The target is heat shock protein HspQ from Gammaproteobacteria: MTDTIKARFGIGEIVQHNLFGYRGVIVDADAGFQGDEGWYNKNAPGNPSKSQPWYHLLVHGSVHHAYAAEINLVKDDTSDPVEHPELDYFFDTFIDGMYHRRRYSN

The starting nanobody, numbered sequentially rather than by an antibody scheme: EVQLVESGGGVVQPGGSLRLSCAASGFTIRVYDLYWYRQAAGIERELIATIRAPDFKRYVDSVKGRFTISRDNSENTMYLQMNSLRAEDTGLYYCAREEFGVGTVEYWGQGTLVTVSS

Structure prediction before any mutation:
């Protein structure tokens, strides 16, 4: 168990869900599924593997969050910003199609 | 079965502090949005704090800077740290969880009583 699961996407990247078609920005990632069986049965149709990266998203054009398996995500090719009321809580800038948080306080 | 159990309420003097706990069972708190509500006598329940997955926190103005919502995923427990308590904070405090997919609160604890008096 010393191997790191290599995530395809990082925090601040914009992705599209390949099944539902929505766009979102990644705000956190888990190396494997961190929910429960009830959540999985209700919210993860197609039974994507729990042993892959799973991402927390702010869903564009809504107030909603999503939690999605890596296999269901593709890179968003539009370079368009995401609209979400919580965006400024997580990120400071939008550069070259990607969101960033300033990490320096001094 | 989804259950939420609040604890940590009590009697405290104005300016004092309390920490409320919300122990969750039947679900894993990391992936859900969770809430603290309070209810004073004769008033409808008031949303006071929100923690949305993974860690977005929001407060009503009356508690900003005094209350802090948090969660401990390893203990499956949400907390509300209440500082600088005032008489108007007296009430029954509830934790709550949304019903996923509909964005409404459908699961409630039974509440824990906070009384701020000298």

Structures and binding outcomes here are computed rather than measured, with designs ranked by how a model rates their interfaces.

## Variant 1: p.Arg30Asp/p.Phe56Arg

In the starting binder, Arg30 in CDR1 forms salt bridges with target Asp28 and Asp30 and lies against Gln34 and His56. Binder Phe56 in CDR2 rests on target Glu86, Tyr89 and Phe90. Replacing both scores far below the start, which remains the incumbent.

The variant has no reliable predicted pose. One substitution puts a negative charge beside two carboxylates, and the other takes a ring away from an aromatic patch, so either or both could be responsible.

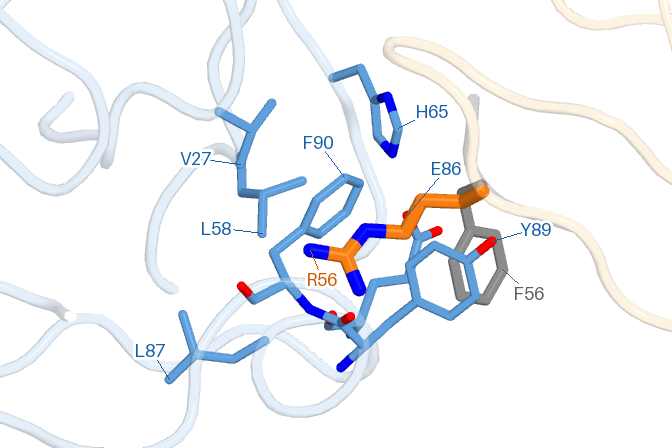
p.Phe56Arg overlaid on the earlier pose near target Glu86, Tyr89 and Phe90, with the old side chain gray, the new one orange and target residues blue. Throughout, dashed lines are the polar contacts of just the one model drawn; the description keeps to bonds found in a majority of the models.

## Variant 2: p.Phe56Tyr

This substitution adds a hydroxyl to the binder ring that contacts target Glu86, Tyr89 and Phe90. It scores above the start and becomes the incumbent.

Tyr56 keeps the same partners and shows no new hydrogen bond, so the contacts do not explain the gain. A ring with a polar tip may suit a patch that mixes aromatic and acidic side chains.

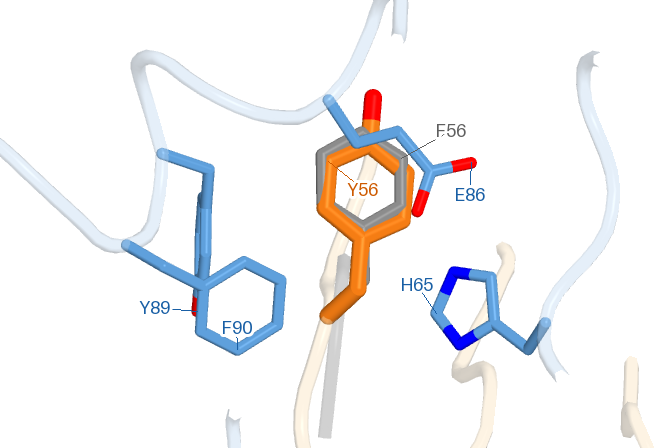
p.Phe56Tyr among target His65, Glu86, Tyr89 and Phe90.

## Variant 3: p.Phe27Arg

Binder Phe27 in CDR1 only grazes target Asp36. Arginine here is expected to hurt badly, and the incumbent stays.

The model cannot place this variant with confidence. Phenylalanine at this position often tucks into the nanobody itself and supports CDR1, so the loss may reflect a disturbed loop more than a missing target contact.

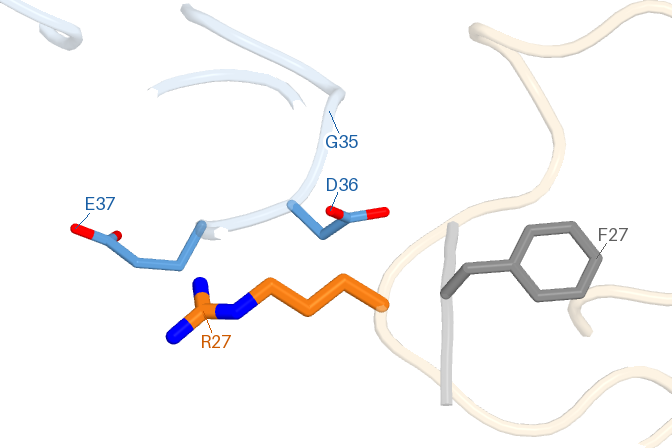
p.Phe27Arg overlaid on the earlier pose, beside target Gly35, Asp36 and Glu37.

## Variant 4: p.Arg52His

Arg52 in the binder's CDR2 forms a salt bridge with target Glu86, hydrogen-bonds to the Val63 backbone, and leans on His65 and Glu86. With histidine in its place, the design scores far below the incumbent.

No dependable pose emerges. Histidine is shorter and mostly neutral, so it probably cannot both reach the backbone and pair with the carboxylate as arginine does.

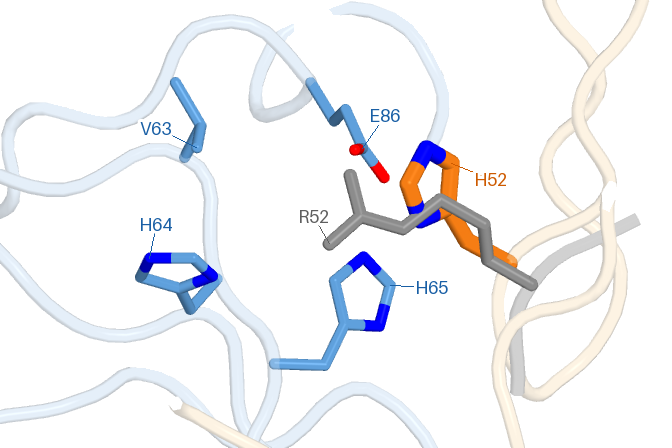
p.Arg52His with target Val63, His64, His65 and Glu86.

## Variant 5: p.Val31Ala

Binder Val31 in CDR1 nestles against target Gly35, Trp39 and Tyr67. Trimming it to alanine drops the score far below the incumbent's.

The binding geometry becomes uncertain. Valine's branched side chain likely fills a hydrophobic space by the target's rings that a lone methyl group would leave partly empty.

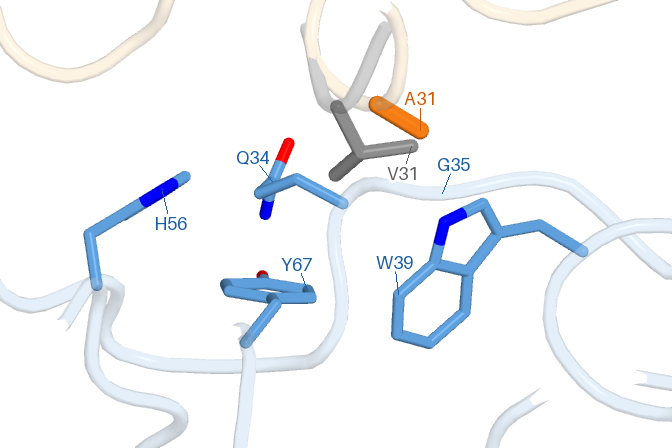
p.Val31Ala overlaid on the earlier pose, near target Gly35, Trp39 and Tyr67.

## Variant 6: p.Arg30Lys

In the incumbent, Arg30 bridges target Asp28 and Asp30, contacts Gln34 and His56, and also hydrogen-bonds to that histidine. The lysine variant scores below the incumbent and is set aside.

Lys30 retains the salt bridge to target Asp30 and the contact with Gln34, but loses Asp28 and His56. Positive charge seems to do only part of the job, since arginine's broad, flat guanidinium can engage more partners at once than lysine's amine.

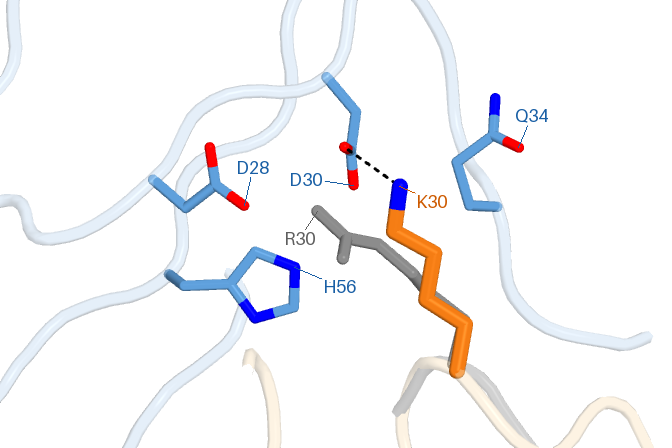
p.Arg30Lys facing target Asp28, Asp30, Gln34 and His56.

## Variant 7: p.Pro54Phe

Binder Pro54 in CDR2 sits against target Val27, Asp28 and His56. Phenylalanine is expected to hurt severely and is not kept.

There is no trustworthy pose from which to read contacts. The large ring may not fit this close to the target, and removing proline could also loosen the CDR2 turn.

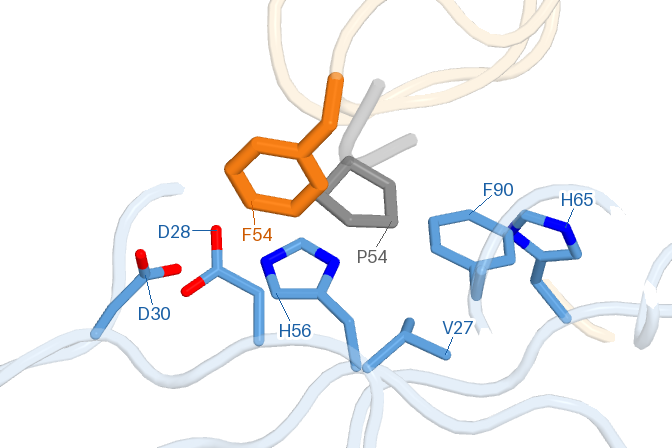
p.Pro54Phe near target Val27, Asp28, His56 and His65.

## Variant 8: p.Tyr56Asn

A small amide replaces the binder tyrosine that lies on target Glu86, Tyr89 and Phe90. The result scores far below the incumbent.

The prediction settles on no convincing arrangement. Asparagine offers polarity without a broad packing surface, which suggests that a polar group is useful here only alongside the ring.

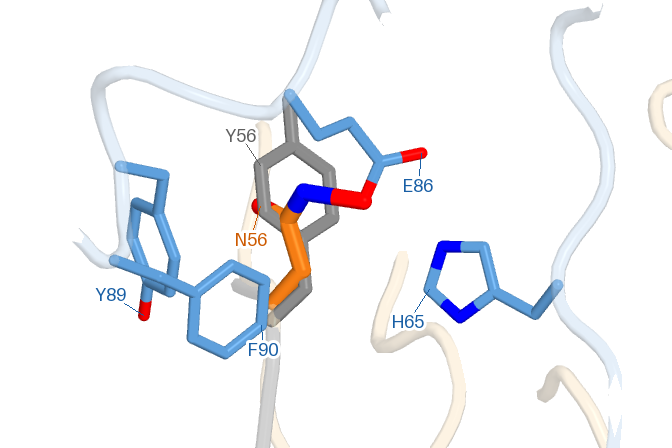
p.Tyr56Asn beside target Glu86, Tyr89 and Phe90.

## Variant 9: p.Asp55Met

Binder Asp55 in CDR2 hydrogen-bonds to target Tyr89 through its own backbone. Methionine here scores far below the incumbent.

Met55 makes the same backbone bond, so the contacts leave the drop unexplained. One possibility is that the turn needs a conformation that aspartate adopts more readily than methionine.

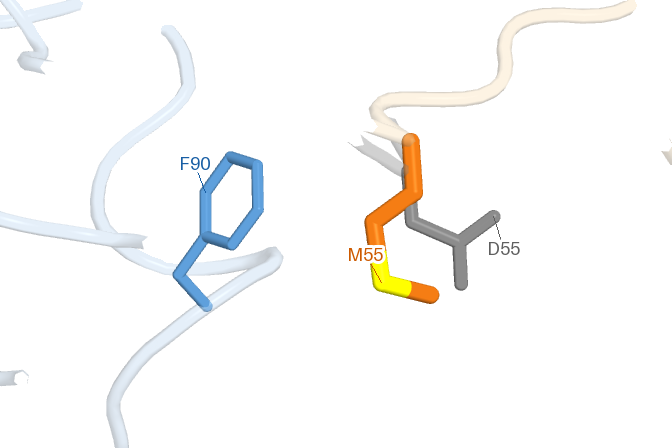
p.Asp55Met with target Phe90.

## Variant 10: p.Tyr56Met

Here a flexible hydrophobic chain takes over from the binder ring touching target Glu86, Tyr89 and Phe90. The substitution is expected to hurt a great deal, so Tyr56 stays.

Met56 still reaches all those residues, but having the same neighbours need not mean fitting them equally well. A flat, rigid ring probably complements the target's aromatic side chains better.

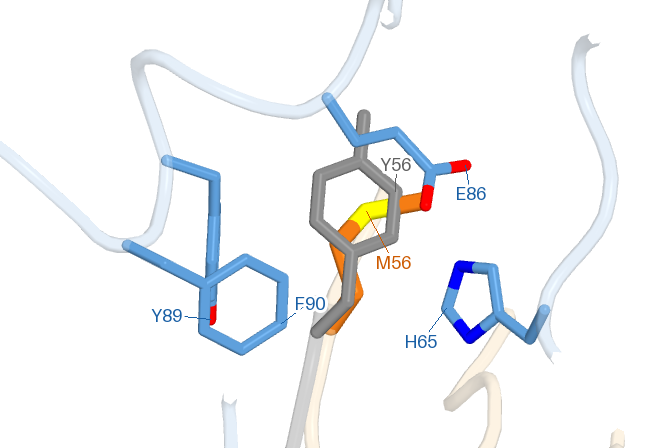
p.Tyr56Met against target Glu86, Tyr89 and Phe90.

## Variant 11: p.Pro54Leu/p.Val102His

Binder Pro54 contacts target Val27, Asp28 and His56, whereas Val102 in CDR3 has no consistent target partner. Together, the substitutions score far below the incumbent.

The complex is too uncertain to assign contacts. Crowding at position 54 would agree with the phenylalanine result, although an effect of binder His102 cannot be excluded.

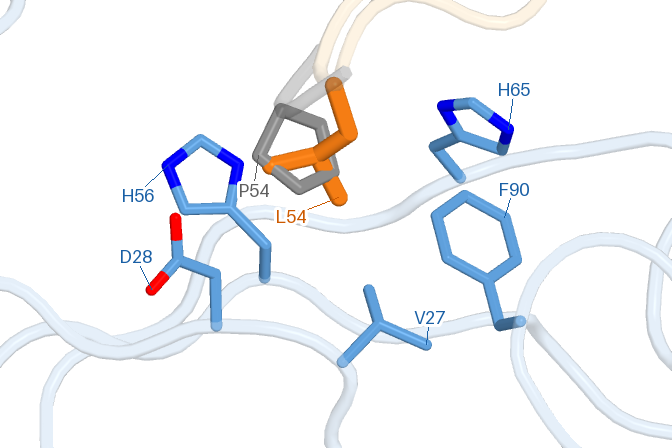
p.Pro54Leu near target Val27, Asp28 and His56.

## Variant 12: p.Asp55Gly/p.Phe100Ala

Binder Asp55 supplies the backbone hydrogen bond to target Tyr89, and Phe100 in CDR3 lies against target Trp39 and Lys42 in the incumbent. Shrinking both is expected to help, and this variant becomes the new incumbent, carrying Tyr56 along.

Gly55 keeps the backbone bond, while Ala100 only brushes target Asn43. Contacts also shift elsewhere. Target His65 gains a hydrogen bond with binder Asp33 and loses one with the backbone of binder Ala53. Binder Pro54 picks up target His65 and gives up Val27 and Asp28.

Glycine may let CDR2 settle differently, which would fit methionine's poor showing, since glycine and aspartate both suit tight turns. Removing the CDR3 ring could also let the binder reseat itself. Neither substitution is tested alone, so the credit belongs to the pair.

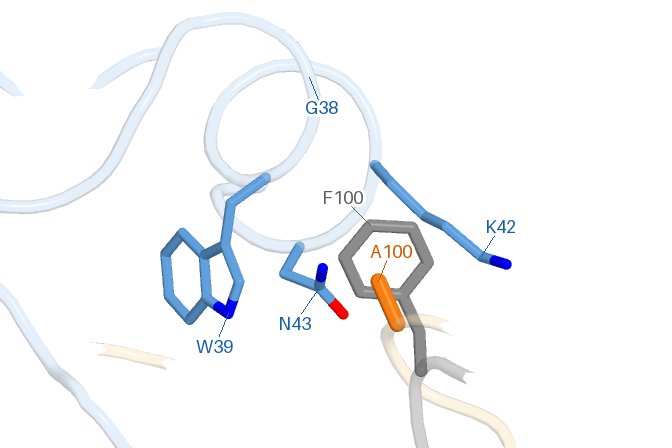
p.Phe100Ala beside target Trp39, Lys42 and Asn43.

## Variant 13: p.Tyr32Ala

Binder Tyr32 in CDR1 hydrogen-bonds to target Asp36 and presses against both Asp36 and Trp39. Alanine scores far below the new incumbent.

Ala32 makes no lasting contact with the target. Losing the ring and hydroxyl together likely explains the drop, though their separate contributions are unknown.

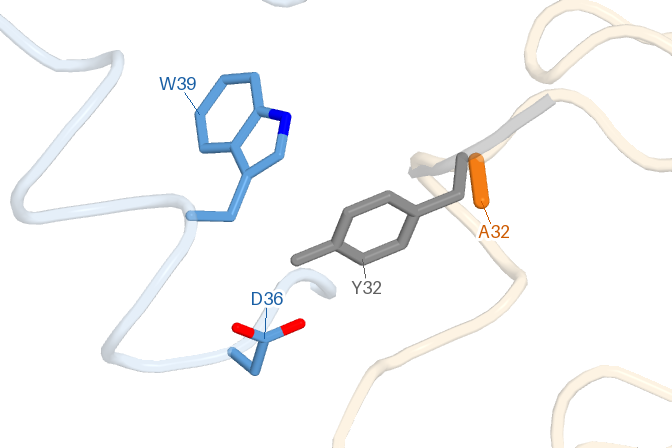
p.Tyr32Ala with target Asp36 and Trp39.

## Variant 14: p.Arg30Lys/p.Arg52Ser

Binder Arg30 engages target Asp28, Asp30, Gln34 and His56, while binder Arg52 holds target Val63, His65 and Glu86. Exchanging both arginines is expected to hurt greatly, and the incumbent stands.

This time Lys30 keeps both salt bridges and the Gln34 contact, but it again loses target His56. Ser52 merely skims His65 and Glu86, with neither the salt bridge nor the bond to Val63. Both sites plausibly contribute, given the earlier single substitutions at each.

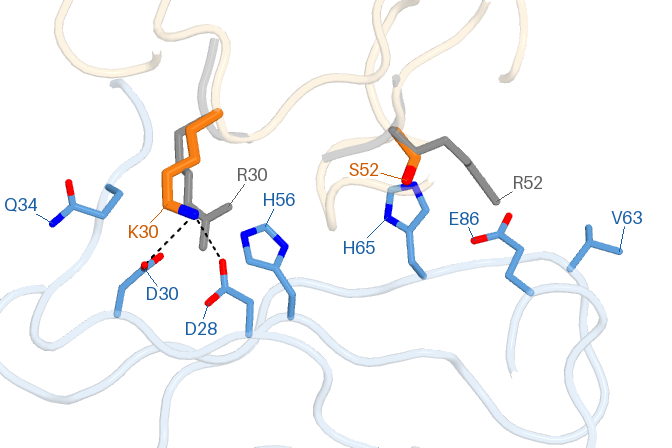
p.Arg30Lys/p.Arg52Ser with target Asp28, Asp30, His56, Val63, His65 and Glu86.

## Variant 15: p.Pro54Ala/p.Lys57Thr

Binder Pro54 now rests on target His56 and His65, and Lys57, also in CDR2, makes only glancing contact with target Tyr89. This pair of substitutions scores below the incumbent.

Ala54 keeps target His56 but loses His65, while Thr57 gains a hydrogen bond to Tyr89. The new bond may be too little to offset proline's packing and rigidity, but threonine's own effect is not isolated.

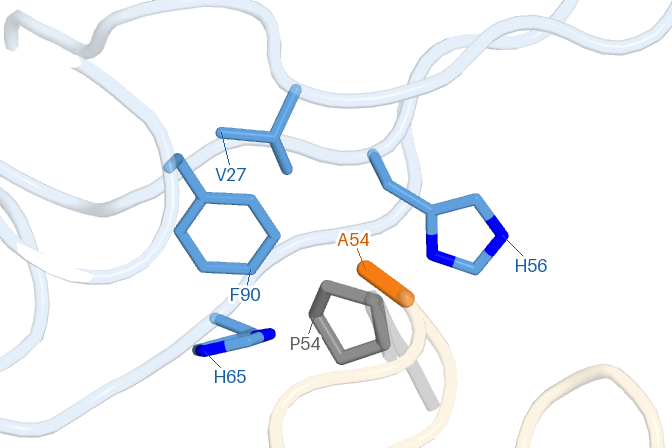
p.Pro54Ala near target Val27, His56, His65 and Phe90.

## Variant 16: p.Ala100Gly

Binder Ala100 lies just within reach of target Asn43. Removing its methyl group scores about level with the incumbent, so alanine is retained.

Gly100 has no persistent target contact. The methyl group apparently contributes little to this interface.

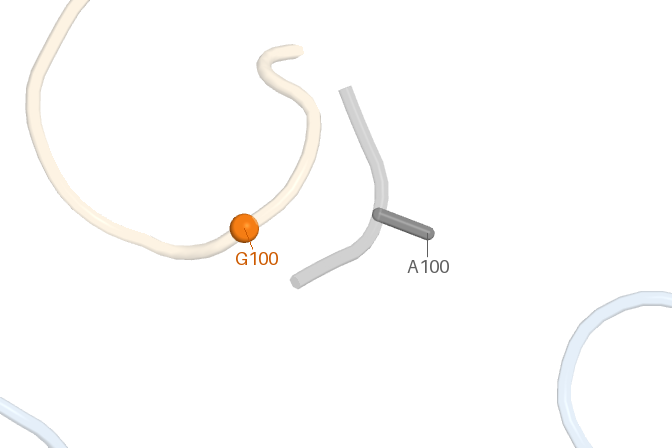
p.Ala100Gly with the old binder overlaid on the new pose and no target residue close enough to draw.

## Variant 17: p.Pro54Gly/p.Tyr56Phe

Binder Pro54 touches target His56 and His65, and binder Tyr56 covers target Glu86, Tyr89 and Phe90. Changing both is expected to hurt, leaving the incumbent in place.

Phe56 keeps the ring's partners, but Gly54 makes only faint contact with target Val27, Asp28, His56, His65 and Phe90. The bond between binder Asp33 and target His65 also disappears. A looser turn may add to the cost of reversing the earlier tyrosine substitution.

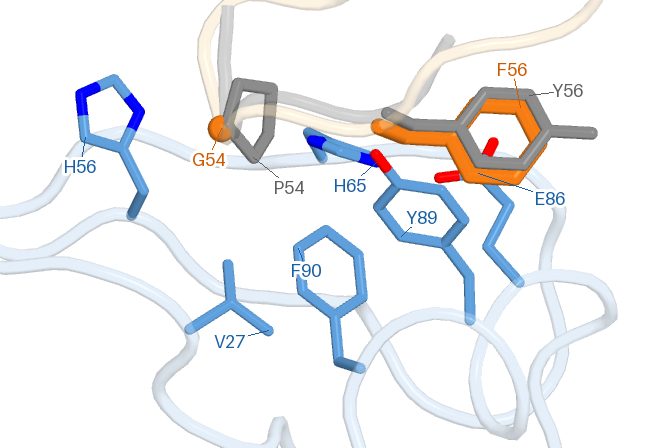
p.Pro54Gly/p.Tyr56Phe with target His56, His65, Glu86, Tyr89 and Phe90.

## The overall best and what the target favors

The best design is variant 12, which carries p.Asp55Gly/p.Phe56Tyr/p.Phe100Ala relative to the start. It scores far above the starting nanobody, and its interface is predicted with moderate confidence.

Its sequence: EVQLVESGGGVVQPGGSLRLSCAASGFTIRVYDLYWYRQAAGIERELIATIRAPGYKRYVDSVKGRFTISRDNSENTMYLQMNSLRAEDTGLYYCAREEAGVGTVEYWGQGTLVTVSS

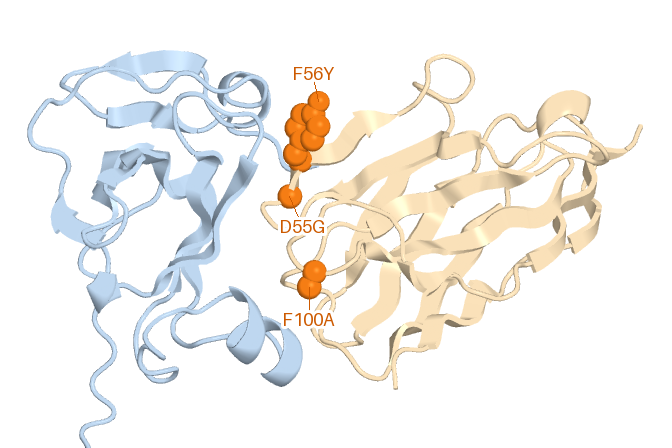
The whole final complex, with the target pale blue, the binder pale orange and side chains that differ from the start as orange spheres.

The predictions favor an interface carried mainly by CDR1 and CDR2. Arginine is preferred at binder position 30, where it spans target Asp28, Asp30 and His56, and at position 52, where it links target Glu86 and the Val63 backbone. Around target Trp39, the favored binder residues are the branched, hydrophobic Val31 and the aromatic Tyr32, which also bonds to target Asp36. Target Tyr89 and Phe90 are best met by a ring at binder position 56, with tyrosine ahead of phenylalanine.

Around these contacts, the predictions favor keeping binder Phe27 and the compact Pro54, probably in part for loop shape, and combining Gly55 with a small residue at position 100. CDR3 retains a salt bridge from Glu99 to target Lys42, whose importance no variant tests.

The substitutions to avoid are those that shorten the arginines, strip Val31 or Tyr32 to alanine, remove the ring at 27 or 56, or put bulky hydrophobic residues at 54 or 55. Even a substitution that preserves the charge or the same neighbours can weaken predicted binding.